The target is a Panacea domain-containing protein from Rothia.

Target sequence: MSYPAFAVANTLIERSKMTGKPLTPLKLQKVMYFLTSEYAKETGGENLMLDNFQAWAYGPVVPAIYQEFKPFRANPITDYATDSQGYILKVTVAENPAFERTLNRVWDATVGKTPSQLVTISHAEGSAWSQTWNDEAGEGDPIPFEAIKNDSTYKKYLGL

Starting minibinder: MKKPEVAKEEALKFYKEVKEKYNQDLEVIKYVDGKIKIIASKEKGKYVVRAIDEDGNESVLIIE

Here is the predicted structure of the unmutated complex.
């Protein structure tokens, strides 16, 4: 079962707030990407999110998450995404051990990286982003989930 | 006043709407007056609504 992207984003923002380690909008997107790819591998093919990544100039992006957090620009995100009634949705992490394990591994692997470093890692030759971006020809195209699932190019740079 | 009790009932209603929409048990959170945190979730098979004030004082409503 896949989660709303806002629930995944808010779960990462909570981790950022609890640890004092900032997430900018760009870093959030990259961490969400690596989390999705690793979760697919951990679960034998489950897609973490209901929303798709697209191939943008700075790597994989979920457009709804971009629109929500773009007011922060390159600054740390300090507020959760809320719905029109002011509610915050989060993943119930304790009820999904595979998500919890993957979240912990990916957070630890990415917490010390800059947004720019994570973008570069997401651009690696043979990555799901690179295959879709296709030298700008695929700008804005959805990145196929199967490509995300099979993307292992980042593992050596993140120690995953 | 009665705002926290109404907020807990509203949060539980919204939790159930989210569960129906996404077919999942997501944690649902709202801040009342920016200070009181209302959390509706499913814990060990039961619906639980927590209200936590600025000082960390917690009240819990458990509904099966």
């Amino acid at each position: 079962m896949s989660y709303p992207a806002f629930a995944v984003a808010n779960t990462l923002i909570e981790r950022s707030k609890m640890t004092g380690k900032p997430l900018t909008p760009l870093k959030l997107q990259k961490v969400m990407y690596f989390l999705t790819s690793e979760y697919a591998k951990e679960t034998g093919g489950e897609n973490l999110m209901l929303d798709n990544f697209q191939a943008w100039a700075y790597g994989p992006v979920v457009p709804a998450i971009y629109q929500e957090f773009k007011p922060f620009r390159a600054n740390p995100i300090t507020d959760y995404a809320t719905d029109s009634q002011g509610y915050i949705l989060k993943v119930t992490v304790a009820e999904n051990p595979a998500f919890e394990r993957t979240l912990n591994r990916v957070w630890d692997a990415t917490v010390g990286k800059t947004p720019s470093q994570l973008v570069t890692i997401s651009h690696a030759e043979g990555s799901a982003w690179s295959q879709t971006w296709n030298d700008e020809a695929g700008e804005g195209d959805p990145i196929p989930f199967e490509a995300i699932k099979n993307d292992s190019t980042y593992k050596k740079y993140l120690g995953l | 006043m009665k705002k926290p009790e109404v907020a807990k009932e509203e949060a539980l209603k919204f939790y159930k709407e989210v569960k129906e929409k996404y077919n999942q048990d997501l944690e649902v959170i709202k801040y009342v007056d920016g200070k009181i945190k209302i959390i509706a979730s499913k814990e060990k098979g039961k619906y639980v609504v927590r209200a936590i004030d600025e000082d960390g004082n917690e009240s819990v409503l458990i509904i099966e």

All structures and binding effects described here come from computation rather than measurement.

In the first step, the binder replacements Glu10Pro and Tyr22Phe together leave predicted affinity about where it was. Glu10, in the first helix, only grazes the target's Tyr87, while Pro10 makes a backbone hydrogen bond to it. In the binder's loop, Phe22 rests against target Pro4 and Leu50 just as the tyrosine does, which suggests that the ring is enough for that contact. The starting sequence remains the working design.

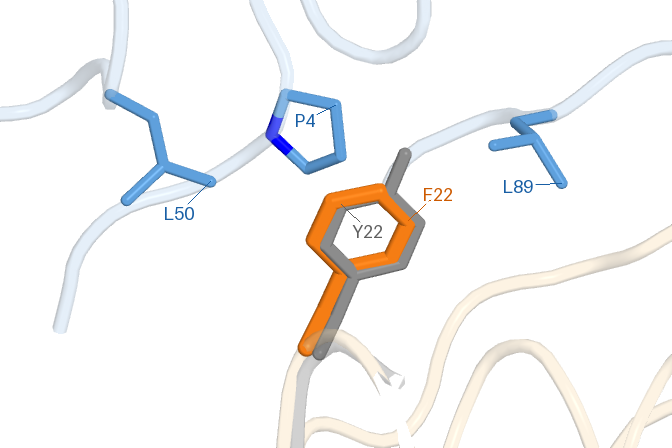
Tyr22Phe near target Pro4, Leu50 and Leu89, with the old side chain in gray, the new one in orange and target residues in blue. Throughout, dashed lines are the polar contacts of just the one model drawn; the text counts only contacts that most of the models share.

For Val28Lys with Lys44Asn, the prediction is severely impaired binding. Val28, on the binder's first strand, lies against target Tyr87, while loop residue Lys44 hardly reaches target Glu95. The altered binder cannot be placed reliably, so there are no new contacts to inspect. A charge in a hydrophobic contact is a plausible cause, but this step does not separate the replacements, and both are dropped.

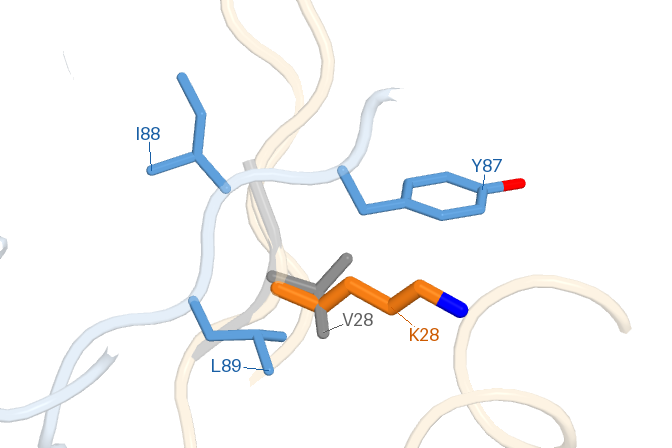
Val28Lys with target Tyr87, Ile88 and Leu89.

Were the binder to take on Leu26Arg, the expected result would be a large loss of binding. Leu26, also on the first strand, nestles against target Tyr3 and Pro4, and with arginine no dependable bound arrangement emerges. Those rings offer a largely nonpolar surface, which probably cannot compensate a long, charged side chain for the water it loses. Leucine stays.

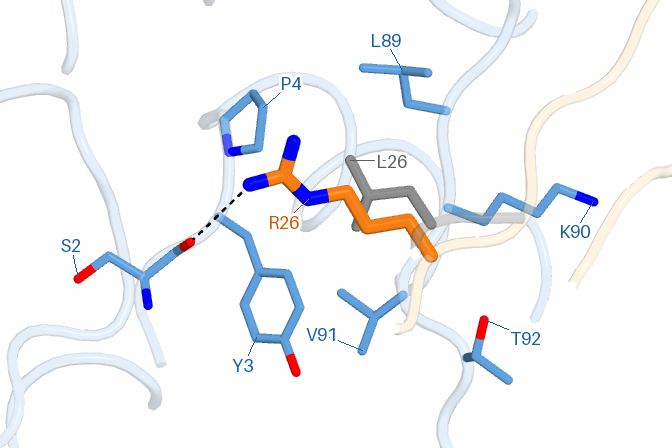
Leu26Arg among target Ser2, Tyr3, Pro4 and Leu89 through Thr92.

Relative to the working design, Lys44Glu makes the modelled interaction neither appreciably stronger nor weaker. Either side chain at this binder loop position only brushes target Glu95. Reversing a charge should matter in a close ion pair, so the position seems too peripheral to have much influence. The replacement is not kept.

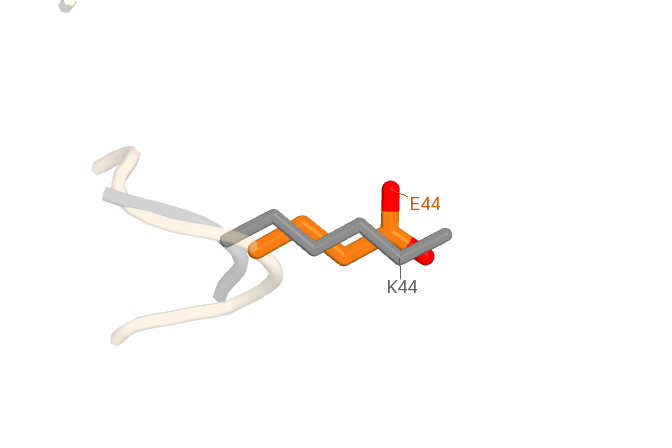
Lys44Glu, with no target residue close enough to be drawn.

The Phe14Leu replacement compromises predicted affinity. Both residues reach from the binder's first helix to target Tyr87, but with leucine, binder Lys30 loses its hydrogen bond to the backbone of target Gln85, while binder Tyr22 picks up target Leu89. A broad aromatic ring probably fits against the tyrosine better than a smaller, branched side chain does. Phe14 is retained.

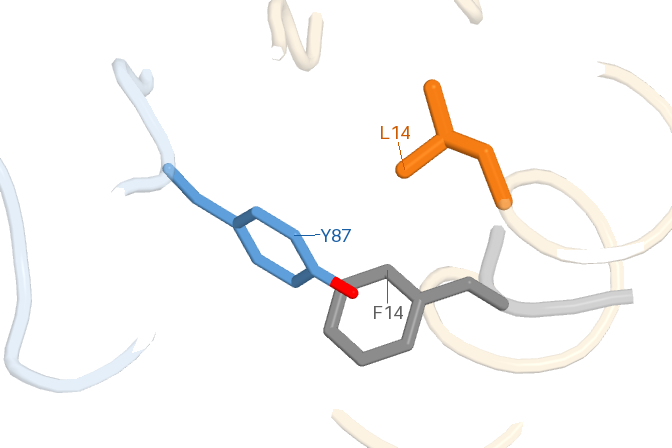
Phe14Leu beside target Tyr87, with the old binder laid onto the new pose.

Combining Phe14Leu with Tyr22Phe gives impaired binding in the calculation. Leu14 still meets target Tyr87, but binder residue 22 trades target Pro4 and Leu50 for Leu89. Other contacts shuffle: binder Asp25 gains a backbone pairing with target Thr92, while binder Val18, Gln24 and Lys30 let go of target Leu89, Tyr3 and Gln85, respectively. Since Phe14Leu is unfavorable alone, the simplest reading is that Tyr22Phe does not rescue it. Neither is carried forward.

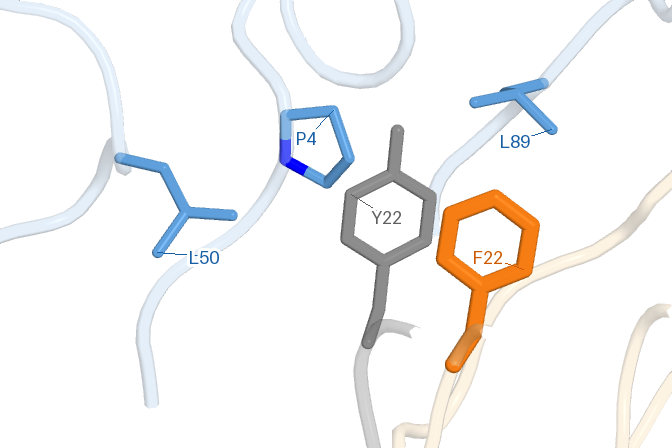
Tyr22Phe with target Pro4, Leu50 and Leu89.

Giving the binder Leu26Gln would be expected to cost it binding strength. Glutamine keeps leucine's contact with target Pro4 but loses Tyr3, and the binder shifts. Its Tyr22 leaves target Pro4 and Leu50 to hydrogen bond with Asp83, its Glu17 hydrogen bonds to target Tyr87, and its Val18 comes off target Leu89. The new polar contacts apparently do not make up for the lost nonpolar packing, and the working design is unchanged.

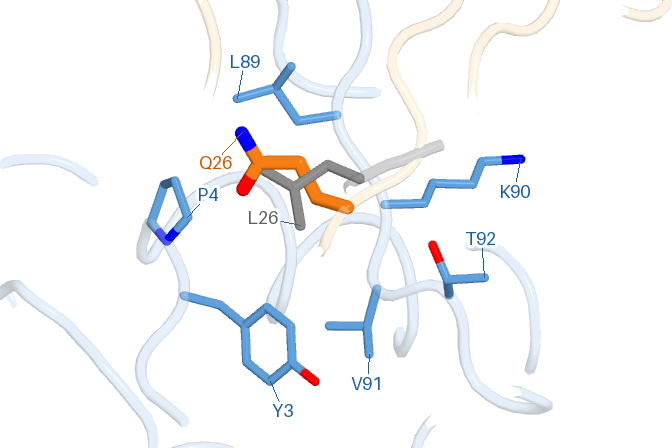
Leu26Gln among target Tyr3, Pro4 and Leu89 through Thr92.

Compared with the working design, Leu26Trp plus Lys42Gln makes the predicted interaction far weaker. Beforehand, Leu26 sits against target Tyr3 and Pro4, and Lys42, on the binder's second strand, skims target Thr92 and Glu95. Afterward there is no trustworthy model of the complex. Tryptophan is hydrophobic but may be too bulky here, though the lost charge at position 42 could also contribute. Both are discarded.

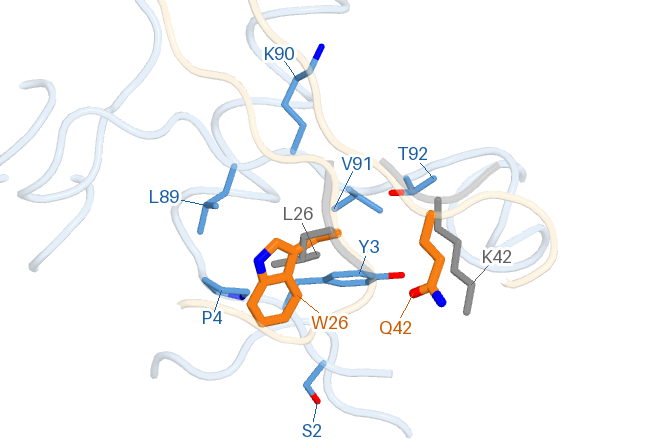
Leu26Trp and Lys42Gln, with target Ser2, Tyr3, Pro4 and Leu89 through Thr92.

The Gln24Trp replacement largely spares computed affinity. In the binder's loop, Gln24 lies against target Met1 and Tyr3 and hydrogen bonds to the backbone of Ser2. Tryptophan gives all that up for a glancing contact with target Thr92. The binder shifts much as it does with Leu26Gln, losing packing at Val18 and Tyr22 while its Glu17 and Tyr22 gain hydrogen bonds to target Tyr87 and Asp83. Gains and losses may roughly cancel, and Gln24 stays.

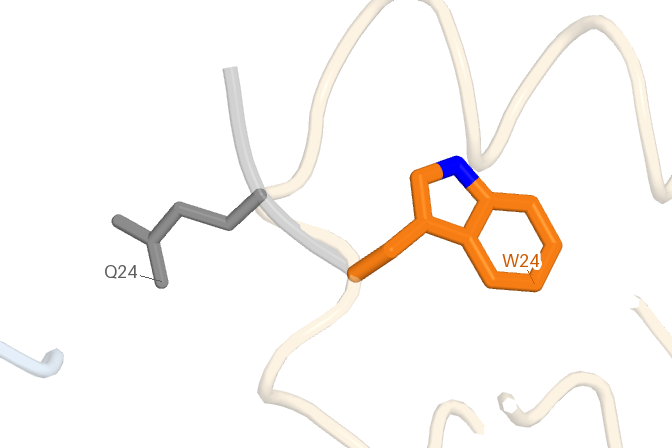
Gln24Trp, with the old binder laid onto the new pose and no target residue near enough to show.

With Leu26Ile and Ile52Val, the model reports improved binding. Where leucine touches target Tyr3 and Pro4, Ile26 spans target Tyr3 and Lys90 and adds a backbone hydrogen bond to Thr92. Binder Glu17 and Tyr22 again hydrogen bond to target Tyr87 and Asp83, while binder Val18 loses target Leu89, Tyr22 loses target Leu50, and Gln24 loses its bond to target Ser2.

Isoleucine preserves leucine's size and nonpolar character, and its branching near the backbone suits a strand, which may explain the gain. Position 52, on the binder's third strand, has no lasting target contact with either residue, but it could act through the fold, so neither replacement gets sole credit. Both enter the working design.

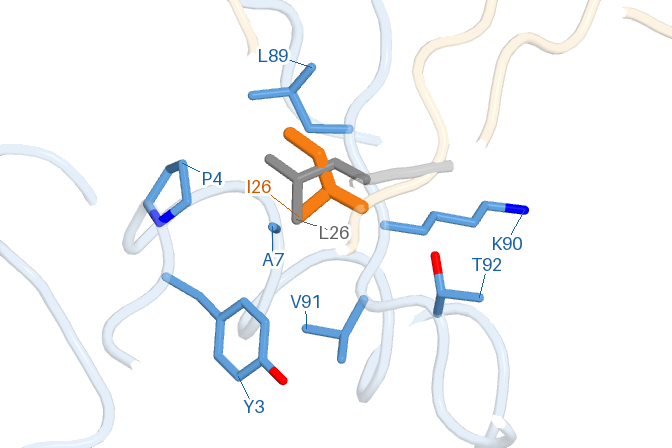
Leu26Ile among target Tyr3, Pro4, Ala7 and Leu89 through Thr92.

Were this updated binder to take on Phe14Leu, the predicted result would be a loss of binding. Leucine maintains contact with target Tyr87, but binder Glu17 no longer hydrogen bonds to that residue. Seeing the penalty in a different background strengthens the inference that phenylalanine fits this spot better, and it stays.

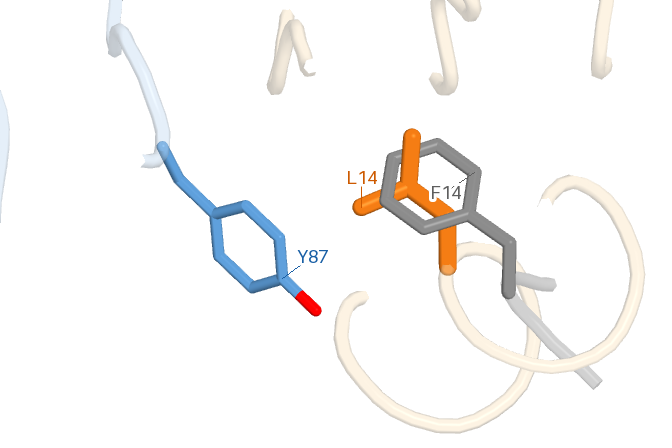
Phe14Leu next to target Tyr87.

Against the working design, Lys30Gln makes the computed interaction much weaker. Both side chains extend from the binder's first strand to lie along target Tyr87, so the visible changes are elsewhere. Binder Glu17 loses Tyr87, binder Tyr22 swaps its bond to target Asp83 for contact with Leu50, and binder Asn23 and Gln24 make new contacts with target Met1. Lysine's charge may help position Glu17, though the contacts do not fully explain so large a drop. Lys30 is kept.

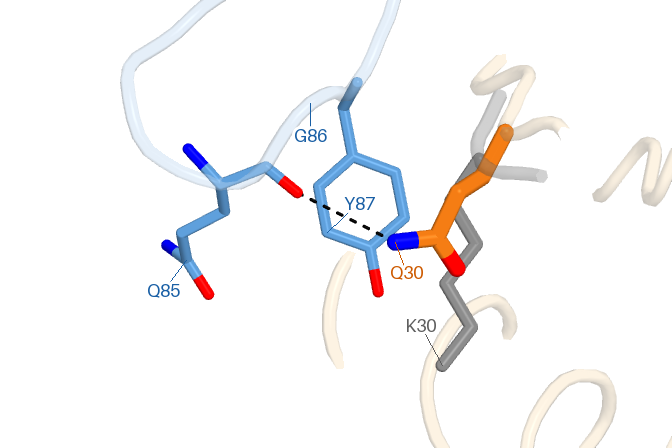
Lys30Gln with target Gln85, Gly86 and Tyr87.

The Val28Ala replacement sharply reduces predicted affinity. In the working design, valine fits against target Tyr87 and Leu89, whereas alanine scarcely reaches Ile88 and Leu89. Binder Ile26 and Ile29 also lose their packing against target Lys90. This suggests that valine's nonpolar bulk seats the whole strand, which is consistent with the earlier step containing Val28Lys. Valine remains.

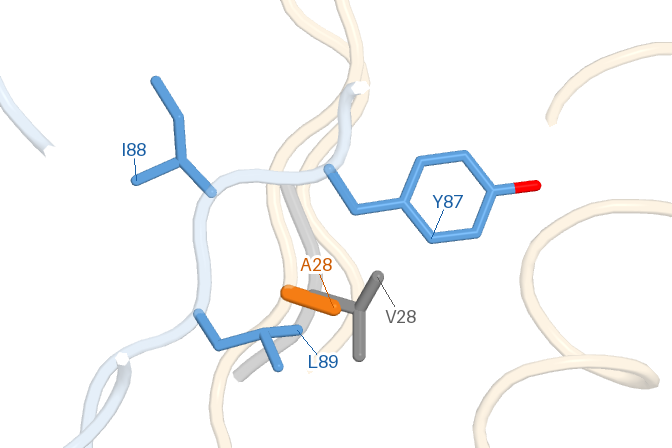
Val28Ala facing target Tyr87, Ile88 and Leu89.

For Lys42Arg, the calculation returns improved binding. Arginine, like lysine, is only at the fringe of target Thr92 and Glu95, so its own contacts do not explain the gain. Elsewhere, binder Lys21 forms a salt bridge with target Asp83, and binder Glu17 stops packing against target Tyr87 while keeping its hydrogen bond. The benefit may therefore be indirect. Arg42 joins the working design.

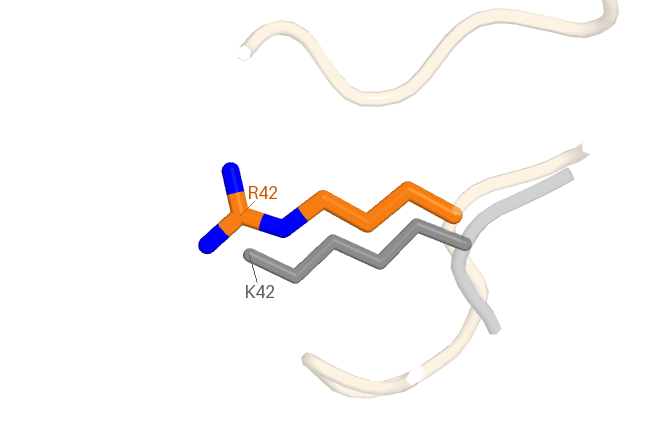
Lys42Arg, with no target residue within drawing range.

Adding Asn23Pro would be expected to bring essentially no change in binding. Asn23, in the binder's loop, has no consistent partner on the target, while proline leans on target Met1, which binder Asp25 releases. Binder Gln24 regains its bond to the backbone of target Ser2, and binder Ile26 reaches target Leu89. The loop seems to accommodate the rigid ring without profiting from it, so Asn23 stays.

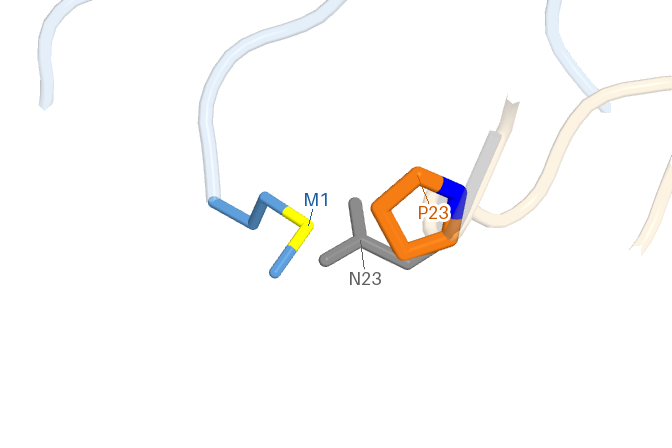
Asn23Pro beside target Met1.

Relative to the working design, Arg42Met weakens the modelled interaction. Methionine lacks even arginine's faint contact with target Thr92 and Glu95. Binder Lys21 and Tyr22 lose their polar links to target Asp83 and binder Gln24 leaves target Pro4, although binder Tyr22 and Tyr31 gain packing against target Leu50 and Ile88. A positive charge near Glu95 may help orient the binder, but charge alone would not explain arginine's advantage over lysine. Arg42 is retained.

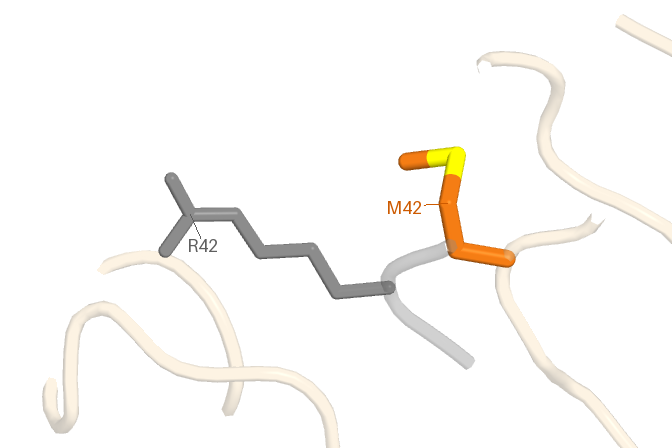
Arg42Met, with no target residue close enough to appear.

The best design overall carries Leu26Ile, Lys42Arg and Ile52Val. It is predicted to bind far better than the starting binder, and its interface is modelled with confidence.

Final sequence: MKKPEVAKEEALKFYKEVKEKYNQDIEVIKYVDGKIKIIASREKGKYVVRAVDEDGNESVLIIE

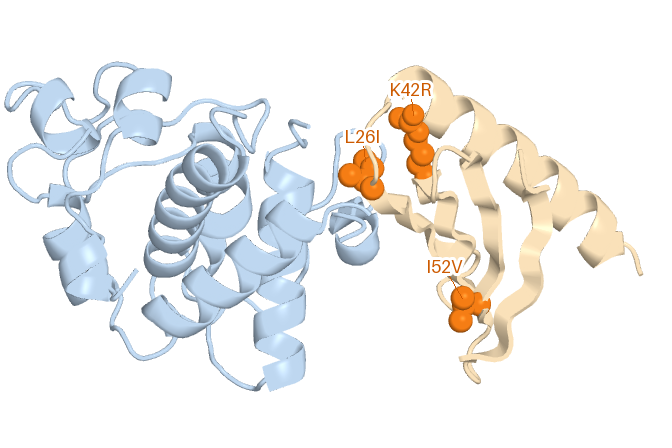
The whole final complex, with the target in pale blue, the binder in pale orange and the side chains that differ from the start as orange spheres.

For this target, the predictions favor a binder that pairs its backbone with the stretch from Ile88 to Thr92. Here binder Ile29, Glu27 and Asp25 hydrogen bond to target Ile88, Lys90 and Thr92, respectively. Medium-sized hydrophobic side chains appear to support that pairing: isoleucine at binder position 26, against target Tyr3 and Lys90, and valine at 28, against target Tyr87 and Leu89. Around target Tyr87, the preferred binder residues are an aromatic Phe14 and a long, positive Lys30.

The predictions also favor arginine at binder position 42, along with the accompanying salt bridge from binder Lys21 to target Asp83. Hydrogen bonds from binder Glu17 and Tyr22 to target Tyr87 and Asp83 belong to the best interface, but they also occur in a design predicted to be weaker, so they are not sufficient. Binder loop positions 23, 24 and 44 tolerate the single replacements tried. The changes to avoid in the binder are polar or charged residues at 26, a smaller side chain at 28, leucine at 14, glutamine at 30 and methionine at 42. Tryptophan at 26 and lysine at 28 also look risky, though each is seen only alongside another replacement.